# Refining a helical minibinder against a Hymenobacter DUF6624 protein

The starting design is a 72-residue, three-helix minibinder directed at a DUF6624 domain-containing protein from Hymenobacter.

Target sequence: MSKTLDSLAYVDQWPMQRLMEQQPDSAGRDLYKVEKDNFARHQPVLEAIVKRFGYPGFRQVGEQSANNFWLLVQHADAYPKFQRQMLQLMLVEVKRRNASPTNYAYLADRVAINSGQPEEYGTQVVYEGPGLGKAVPKSLRDPANVNKRRAAIGMEPLETYLEMMTNMHLEMNKPKPGN

Starting binder: MSKEEMQKEVVEYLREVKEELKDSEDPEEAEEFLYELLQDFMVMIMSAEQKKKASSESLLEAMDEYLDELEE

Structure prediction before any mutation:
Amino acid sequence: MSKTLDSLAYVDQWPMQRLMEQQPDSAGRDLYKVEKDNFARHQPVLEAIVKRFGYPGFRQVGEQSANNFWLLVQHADAYPKFQRQMLQLMLVEVKRRNASPTNYAYLADRVAINSGQPEEYGTQVVYEGPGLGKAVPKSLRDPANVNKRRAAIGMEPLETYLEMMTNMHLEMNKPKPGN
Amino acid sequence: MSKEEMQKEVVEYLREVKEELKDSEDPEEAEEFLYELLQDFMVMIMSAEQKKKASSESLLEAMDEYLDELEE
């Protein structure tokens, strides 16, 4: 099971593998095409894994493979019922200290946004305002208490996250450095 | 290794991806893909930092109570 999960996630994690190898080339176009083709092929495998073994938590498949499974679910926007089912199962494993609370928060917000509901943790952002804009949540439930919700699962304040996302957005869109 | 160093490398990589996708037949889809990659990298960085911080039963107990309310 771990080898199957790692093989599927390897294709989806090419950007991270290239970062570790320090040599990006035409990877962006290749990943764009591969990701579009692979989600349909991956889905029956993911469903079979869960039907036979349950949600693949840390103790079942190790942390790397569990995180890889989560990533495949996070990308499965074409399968919203599956994403919702995985979120429910993942919550049980988070309570058992058998899955990542941060990964859970990202999937929860993804499921919420995909179903037209406000985010719990503010992880899904858009960029608003003058120029390139600043990161803000797409839609946020009870903003006055978001940091209470985030702190309960060990996440930094939302403002810290939004500042990081804004800075990365600005840096990613800068022209080449020049003098 | 550091959070800031990882963010810098992610930005450098995403600038290359953006350049490779500049002539996409569907520029909105290419931009969406680019920001999905940004999010994937950020979730990996944030999860790694949380793992280093999460170490106690009291954090788990607080998470249990809050997460139980989400099941409603």
């Amino acid at each position: 099971m771990s080898k199957t999960l790692d093989s599927l996630a390897y294709v989806d994690q090419w950007p991270m593998q290239r970062l570790m190898e320090q040599q990006p080339d035409s990877a962006g176009r290749d990943l764009y095409k591969v990701e579009k083709d692979n989600f349909a092929r991956h889905q029956p495998v993911l469903e079979a894994i869960v039907k036979r073994f349950g949600y693949p938590g840390f103790r079942q498949v190790g942390e790397q493979s569990a995180n890889n499974f989560w990533l495949l679910v996070q990308h499965a926007d074409a399968y919203p019922k599956f994403q919702r089912q995985m979120l429910q199962l993942m919550l049980v494993e988070v309570k058992r200290r058998n899955a990542s609370p941060t990964n859970y928060a990202y999937l929860a917000d993804r499921v919420a946004i995909n179903s037209g509901q406000p985010e719990e943790y503010g992880t899904q952002v858009v960029y608003e305002g003058p120029g390139l804009g600043k990161a803000v949540p797409k839609s946020l439930r009870d903003p006055a208490n978001v940091n209470k919700r985030r702190a309960a699962i060990g996440m930094e304040p939302l403002e810290t996250y939004l500042e990081m996302m804004t800075n990365m957005h600005l840096e990613m869109n800068k022209p080449k450095p020049g003098n | 290794m550091s959070k800031e160093e990882m963010q810098k490398e992610v930005v450098e990589y995403l600038r290359e991806v953006k350049e490779e996708l500049k002539d996409s037949e569907d520029p909105e889809e290419a931009e969406e893909f680019l920001y999905e990659l940004l999010q994937d990298f950020m979730v990996m960085i944030m999860s790694a930092e949380q793992k280093k911080k999460a170490s106690s039963e009291s954090l788990l107990e607080a998470m249990d109570e809050y997460l139980d309310e989400l099941e409603e």

Helices 1 and 2 enclose the target's Met164, Met168 and Met172, and helix 2 continues past target Arg110 and Tyr106 toward Thr102. Helix 3 initially makes no steady contact.

All structures and effects here come from computation, and none is confirmed by experiment. Each step makes substitutions in the binder, starting from the best design so far, called the parent.

## Helix 1 and its neighbours

The first step is Leu21→Glu/Met46→Leu/Glu57→Trp/Leu59→Ser. Leu21 rests against target Gly28, Arg29 and Tyr32, and Met46 against target Met164; the other two have no steady partner. Predicted affinity falls sharply, and no reliable complex emerges. Placing a charge at a nonpolar contact may contribute, but the four substitutions cannot be separated.

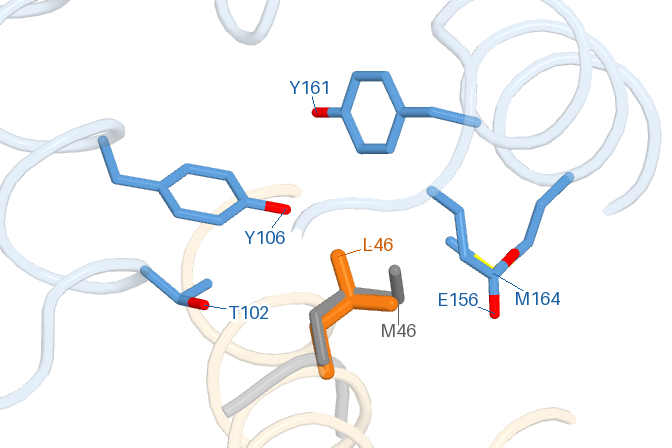
Met46→Leu near target Thr102, Tyr161 and Met164, with the old side chain gray, the new one orange and target residues blue. The close-ups each come from a single predicted structure, whose polar contacts are dashed; a bond that most other predictions lack is treated as absent in the text.

Next comes Lys3→Pro/Glu9→Gln/Leu14→Met/Leu21→Ala. Lys3 pairs with target Glu156 and touches Met164, Glu9 grazes target Leu19, Leu14 meets target Met172, and Leu21 sits as before. This variant is expected to bind far more weakly than the parent, and its placement is uncertain. Proline cannot keep the salt bridge, and losing Leu21, common to both steps, may also matter.

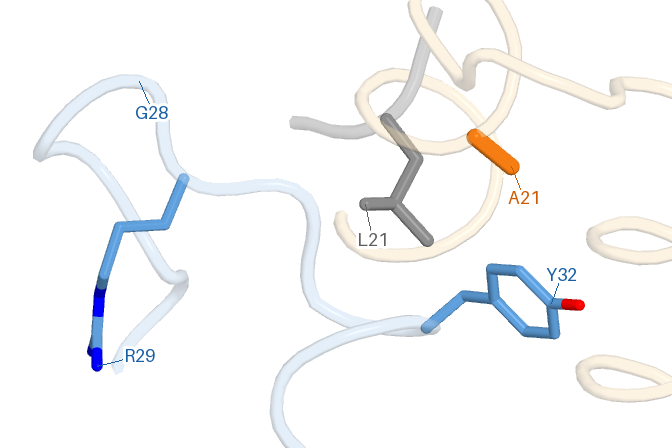
Leu21→Ala beside target Gly28, Arg29 and Tyr32.

Glu20→Gln alters a residue that hydrogen-bonds with target Gly28 and Arg29. Once it is made, the modelled interaction is strengthened, and this design becomes the parent. Gln20 bonds to the backbone of target Pro24 and Asp25 and leans on Ser26. Unlike glutamate, an amide can donate hydrogen bonds to backbone carbonyls, which may explain the gain. Helix 3 also engages, with Asp64 reaching target Arg97 and Tyr66 reaching target Tyr121.

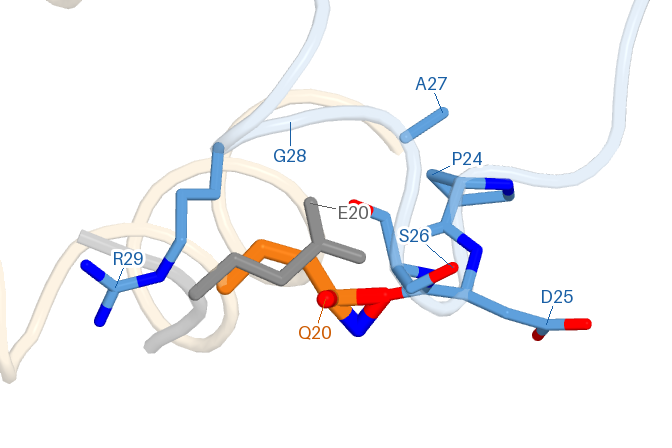
Glu20→Gln beside the target stretch from Pro24 to Arg29.

In Tyr13→Ser/Leu14→Lys/Ala30→Pro/Met63→Phe, the outgoing residues touch target Met20 and Pro24, Met172, Tyr32 (faintly) and Ile153, respectively. Computed affinity is greatly reduced, with no dependable binding arrangement. A charge against target Met172 and a proline within helix 2 are both plausible causes.

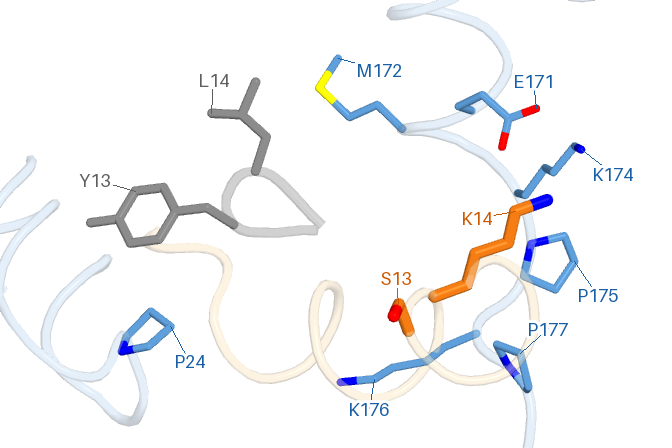
Tyr13→Ser/Leu14→Lys overlaid on the parent's pose, near target Pro24, Met172 and Lys174.

## Helix 2 and the flanking contacts

Gln39→Asn shortens a side chain that hydrogen-bonds to target Gln74, Arg110 and Gln124 and lies against Tyr106. Carrying it, the binder is predicted to be much weaker than the parent, and the complex is no longer placed with confidence. In this parent, asparagine may be too short to span that polar network.

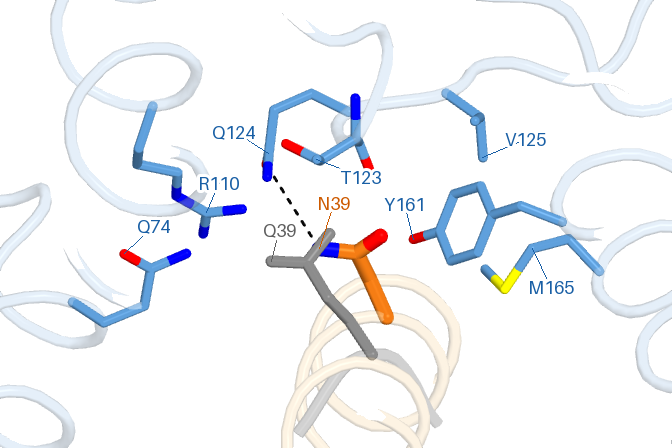
Gln39→Asn among target Gln74, Arg110 and Gln124.

The next step is Asp23→Ser/Ser24→Gln/Phe33→Tyr/Leu59→Val. Phe33 sits against target Tyr32 and Glu35, Ser24 and Leu59 brush target Tyr32 and Ala151, and Asp23 is free. The predicted interaction is undermined. Tyr33 keeps target Glu35 but trades Tyr32 for Pro15 and Leu31, while the other new residues contribute little contact. Binder Tyr35 also loses its hold on target Tyr127 and His169, so the cost may come from a wider shift.

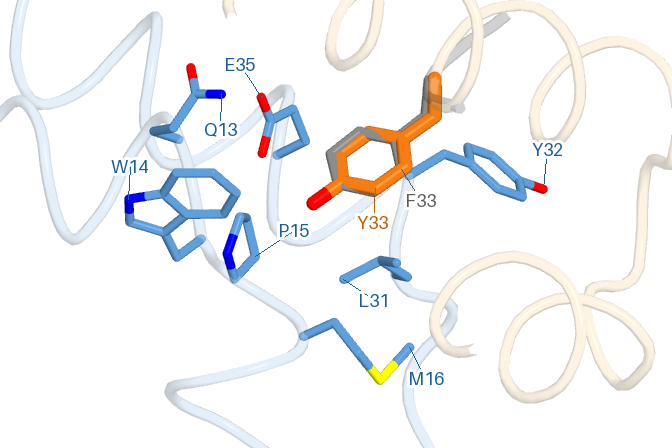
Phe33→Tyr near target Pro15, Leu31, Tyr32 and Glu35.

Gln39→Asn/Met46→Val/Leu67→Phe/Glu71→Asp spans two helices. Gln39 holds its polar network and Met46 touches target Met164. Leu67 meets target Leu91, Val94 and Lys95, while Glu71 touches target Leu91 and pairs with Lys95. Predicted affinity improves, and all four substitutions carry forward.

Phe67 reaches across target Leu91, Val94, Pro101, Tyr104 and Ile153, a hydrophobic hollow suited to an aromatic ring. Val46 settles against target Thr102 and Tyr161, and Asp71 keeps the salt bridge. Asn39 retains only its contact with target Tyr106. Since that substitution is so costly alone, its companions probably compensate, though none can be singled out.

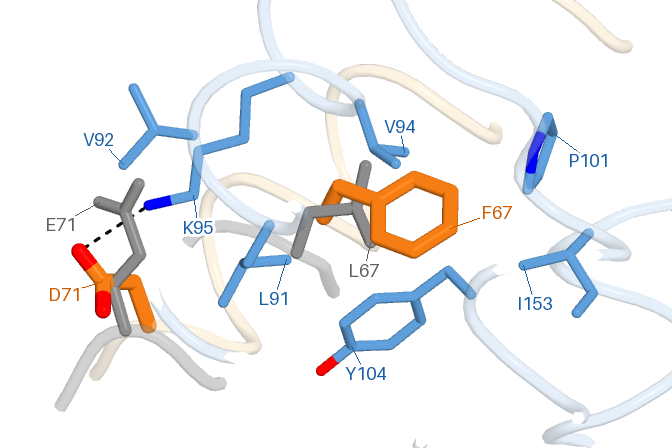
Leu67→Phe/Glu71→Asp near target Leu91, Val94, Lys95, Pro101, Tyr104 and Ile153.

Gln7→Phe replaces a residue lying on target Met164 and Met168. The variant is expected to bind about as well as the parent, which is retained. The ring adds contacts with target Asn167 and Glu171, but binder Glu36 and Asp40 stop packing against target His75, perhaps offsetting any benefit.

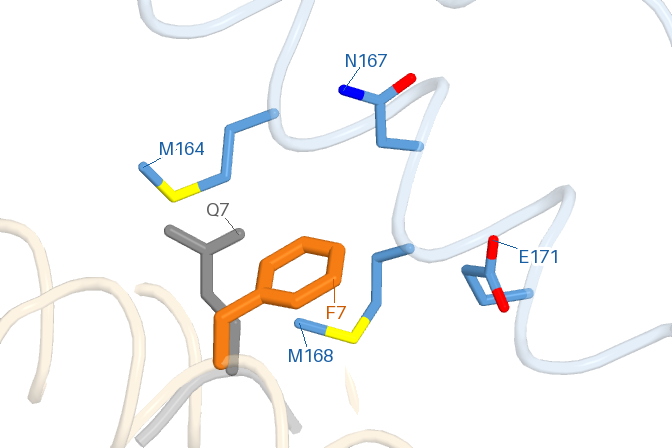
Gln7→Phe along target Met164, Asn167, Met168 and Glu171.

Glu16→Gln/Lys18→Arg/Phe33→Val/Phe41→Trp follows. Glu16 has no steady partner, Lys18 bonds to target Asn173, Phe33 covers target Leu31, Tyr32 and Glu35, and Phe41 touches target Met16. The modelled interaction weakens. Arg18 adds a bond to the backbone of target Met172 and Gln16 skims Met20, but Val33 keeps only target Tyr32 and Trp41 loses steady contact. Reduced packing at the two phenylalanine sites is a likely explanation.

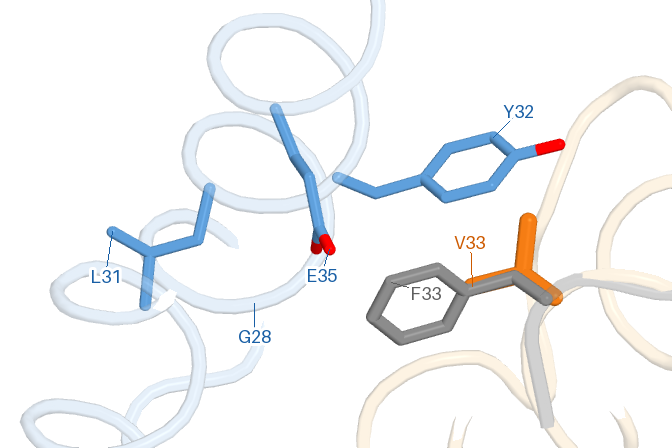
Phe33→Val beside target Leu31, Tyr32 and Glu35.

Next is Arg15→Gln/Ser24→Met/Leu59→Tyr/Phe67→Arg. Arg15 bonds to the backbone of target Glu171 and Lys174, Ser24 grazes target Tyr32, Leu59 touches target Gly154, and Phe67 fills its hollow. Predicted affinity drops steeply. Met24 and Tyr59 gain packing, but Gln15 lets go of target Lys174. Arg67 abandons most of the hollow and brings its positive charge close to target Lys95, probably a major penalty.

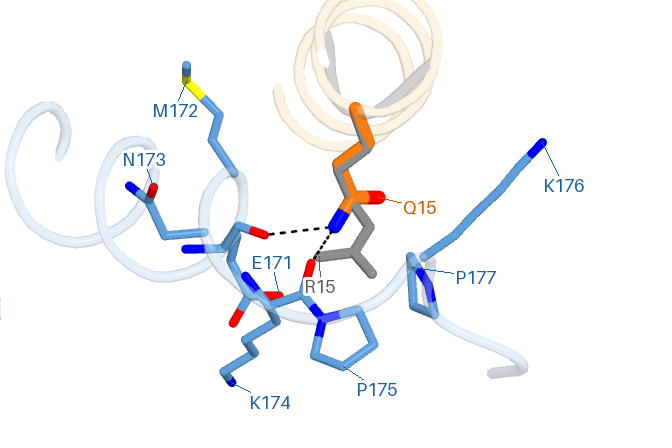
Arg15→Gln near target Glu171, Met172 and Lys174.

## The far end of helix 2 and helix 3

Val43→Ala/Ser47→Asn/Ala54→Met/Ala62→Glu changes Val43, which touches target Trp70 and Tyr106, Ser47, which touches target Thr102, and two alanines without steady partners. The resulting binder is predicted to be stronger and becomes the parent. Ala43 keeps target Tyr106, Asn47 adds a hydrogen bond to target Ser100, Glu62 rests on target Ala152, and Met54 just reaches target Arg97. A smaller residue at 43 and a longer polar one at 47 may seat the helix better, though neither is tested alone.

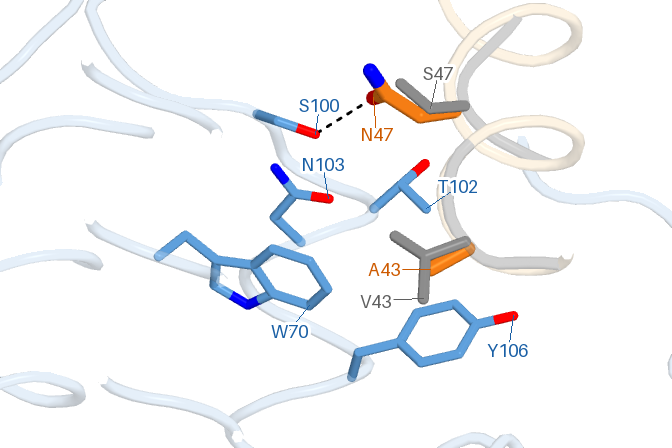
Val43→Ala/Ser47→Asn near target Trp70, Ser100, Thr102 and Tyr106.

In Glu9→Tyr/Val10→Leu/Glu36→Lys/Ala43→Glu, Glu9 starts without a steady contact, Val10 lies on target Met168, and Ala43 on target Tyr106. Glu36 touches target His75 and pairs with Arg110. The computed interaction is weakened. Lys36 pairs with target Asp77 instead, Glu43 reaches target Trp70, Thr102 and Asn103, Leu10 adds target Met16, and Tyr9 brushes target Leu19. These contacts may not repay the lost Arg110 bridge or the cost of enclosing a charge at 43.

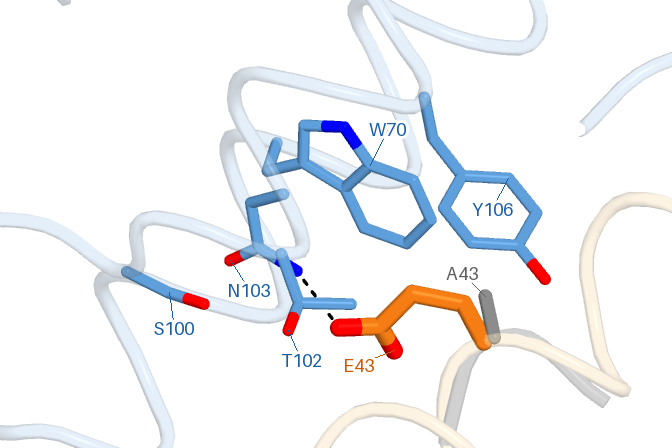
Ala43→Glu among target Trp70, Thr102, Asn103 and Tyr106.

Val17→Leu/Glu29→Ala/Leu59→Gly/Met63→Ala comes next. Val17 is free, Glu29 skims target Tyr32 and Lys36, Leu59 touches target Gly154, and Met63 lies against target Pro101 and Ile153. Predicted affinity is reduced. Leu17 and Ala29 pack against target Leu31 and Tyr32, respectively, but Gly59 loses contact and Ala63 only grazes target Ala152. Stripping nonpolar bulk from helix 3 probably loosens it, and glycine also tends to destabilize helices.

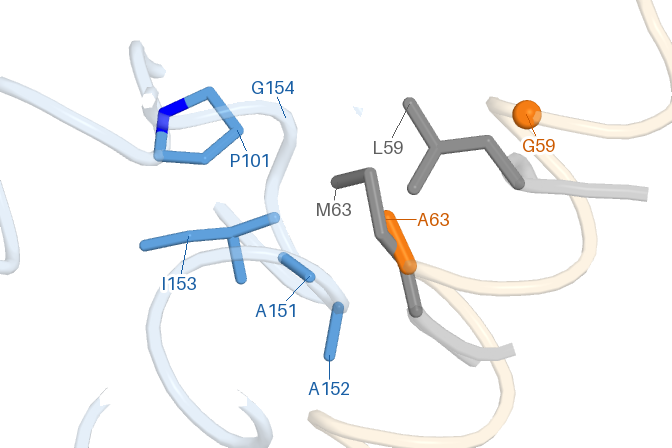
Met63→Ala/Leu59→Gly near target Pro101, Ala152, Ile153 and Gly154.

Glu19→Pro/Tyr35→Phe/Ala43→Asn/Asn47→Gln revisits the same part of helix 2. Ala43 touches target Tyr106, Asn47 bonds to target Ser100, Glu19 grazes target Lys176, and Tyr35 bonds to target His169 and Asn173. This variant is expected to be a weaker binder than the parent. Asn43 and Gln47 both gain bonds to target Asn103, and Gln47 another to target Asn67. Phe35, however, lacks the hydroxyl for its former bonds, and Pro19 may distort helix 1; either could outweigh the additions.

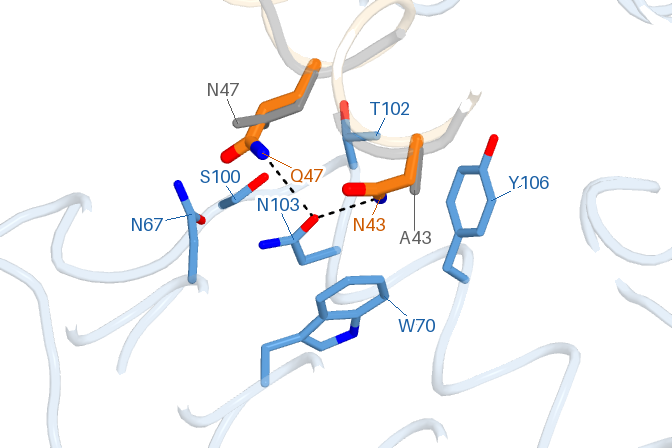
Asn47→Gln/Ala43→Asn near target Asn67, Ser100, Asn103 and Tyr106.

Asp71→Tyr replaces a residue salt-bridged to target Lys95. The modelled interaction is preserved at about the parent's level, and the parent stays. Tyr71 lies against target Leu91 and Lys95, suggesting that packing can stand in for the charge pair here.

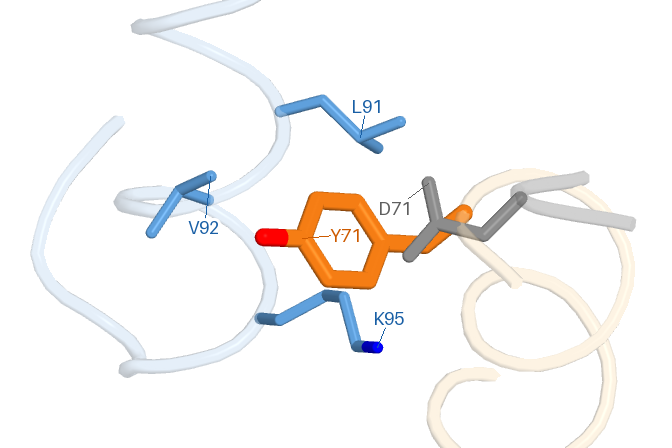
Asp71→Tyr beside target Leu91 and Lys95.

## The complete interface

The best design carries Glu20→Gln/Gln39→Asn/Val43→Ala/Met46→Val/Ser47→Asn/Ala54→Met/Ala62→Glu/Leu67→Phe/Glu71→Asp. It is predicted to bind far better than the starting design, with a confidently modelled interface.

Final binder: MSKEEMQKEVVEYLREVKEQLKDSEDPEEAEEFLYELLNDFMAMIVNAEQKKKMSSESLLEEMDEYFDELDE

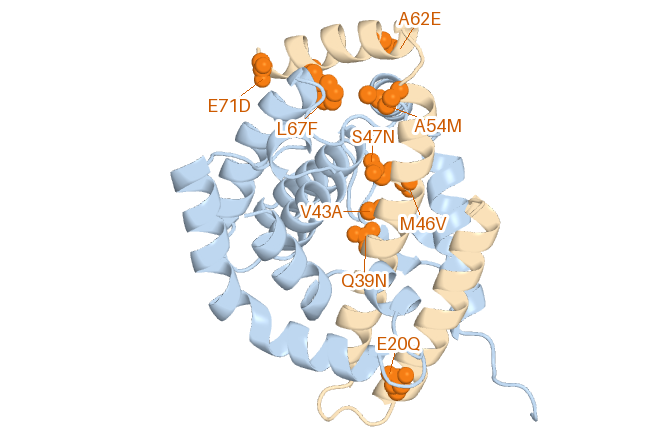
The final complex, with the target pale blue, the binder pale orange and side chains that differ from the start as orange spheres.

The predictions favor nonpolar cover on two target surfaces. Binder Val10, Val11, Leu14, Leu34, Leu38 and Met42 enclose the target's methionine-rich helix, while Leu59, Met63, Tyr66 and Phe67 cover the region around target Pro101 and Ile153. Phenylalanine at 33, alanine at 43 and valine at 46 complete the packing.

The favored polar contacts include binder Arg15 with the target backbone, Tyr35 with target His169 and Asn173, and Asn47 with target Ser100. Acidic binder residues at 36, 64 and 68 meet target Arg110, Arg97 and Lys95, respectively. Glutamine is preferred to glutamate at 20, although its contacts do not persist in the final model, and positions 7 and 71 tolerate aromatic rings.

The predictions argue against shortening Gln39 on its own, although Asn39 bonds to target Gln124 in the final design. With less certainty, because the substitutions come in groups, they also disfavor charges at nonpolar contacts, a positive residue at 36 or 67, larger polar residues at 43, helical prolines, replacing Leu14 or Leu21, and trimming the contact face of helix 3.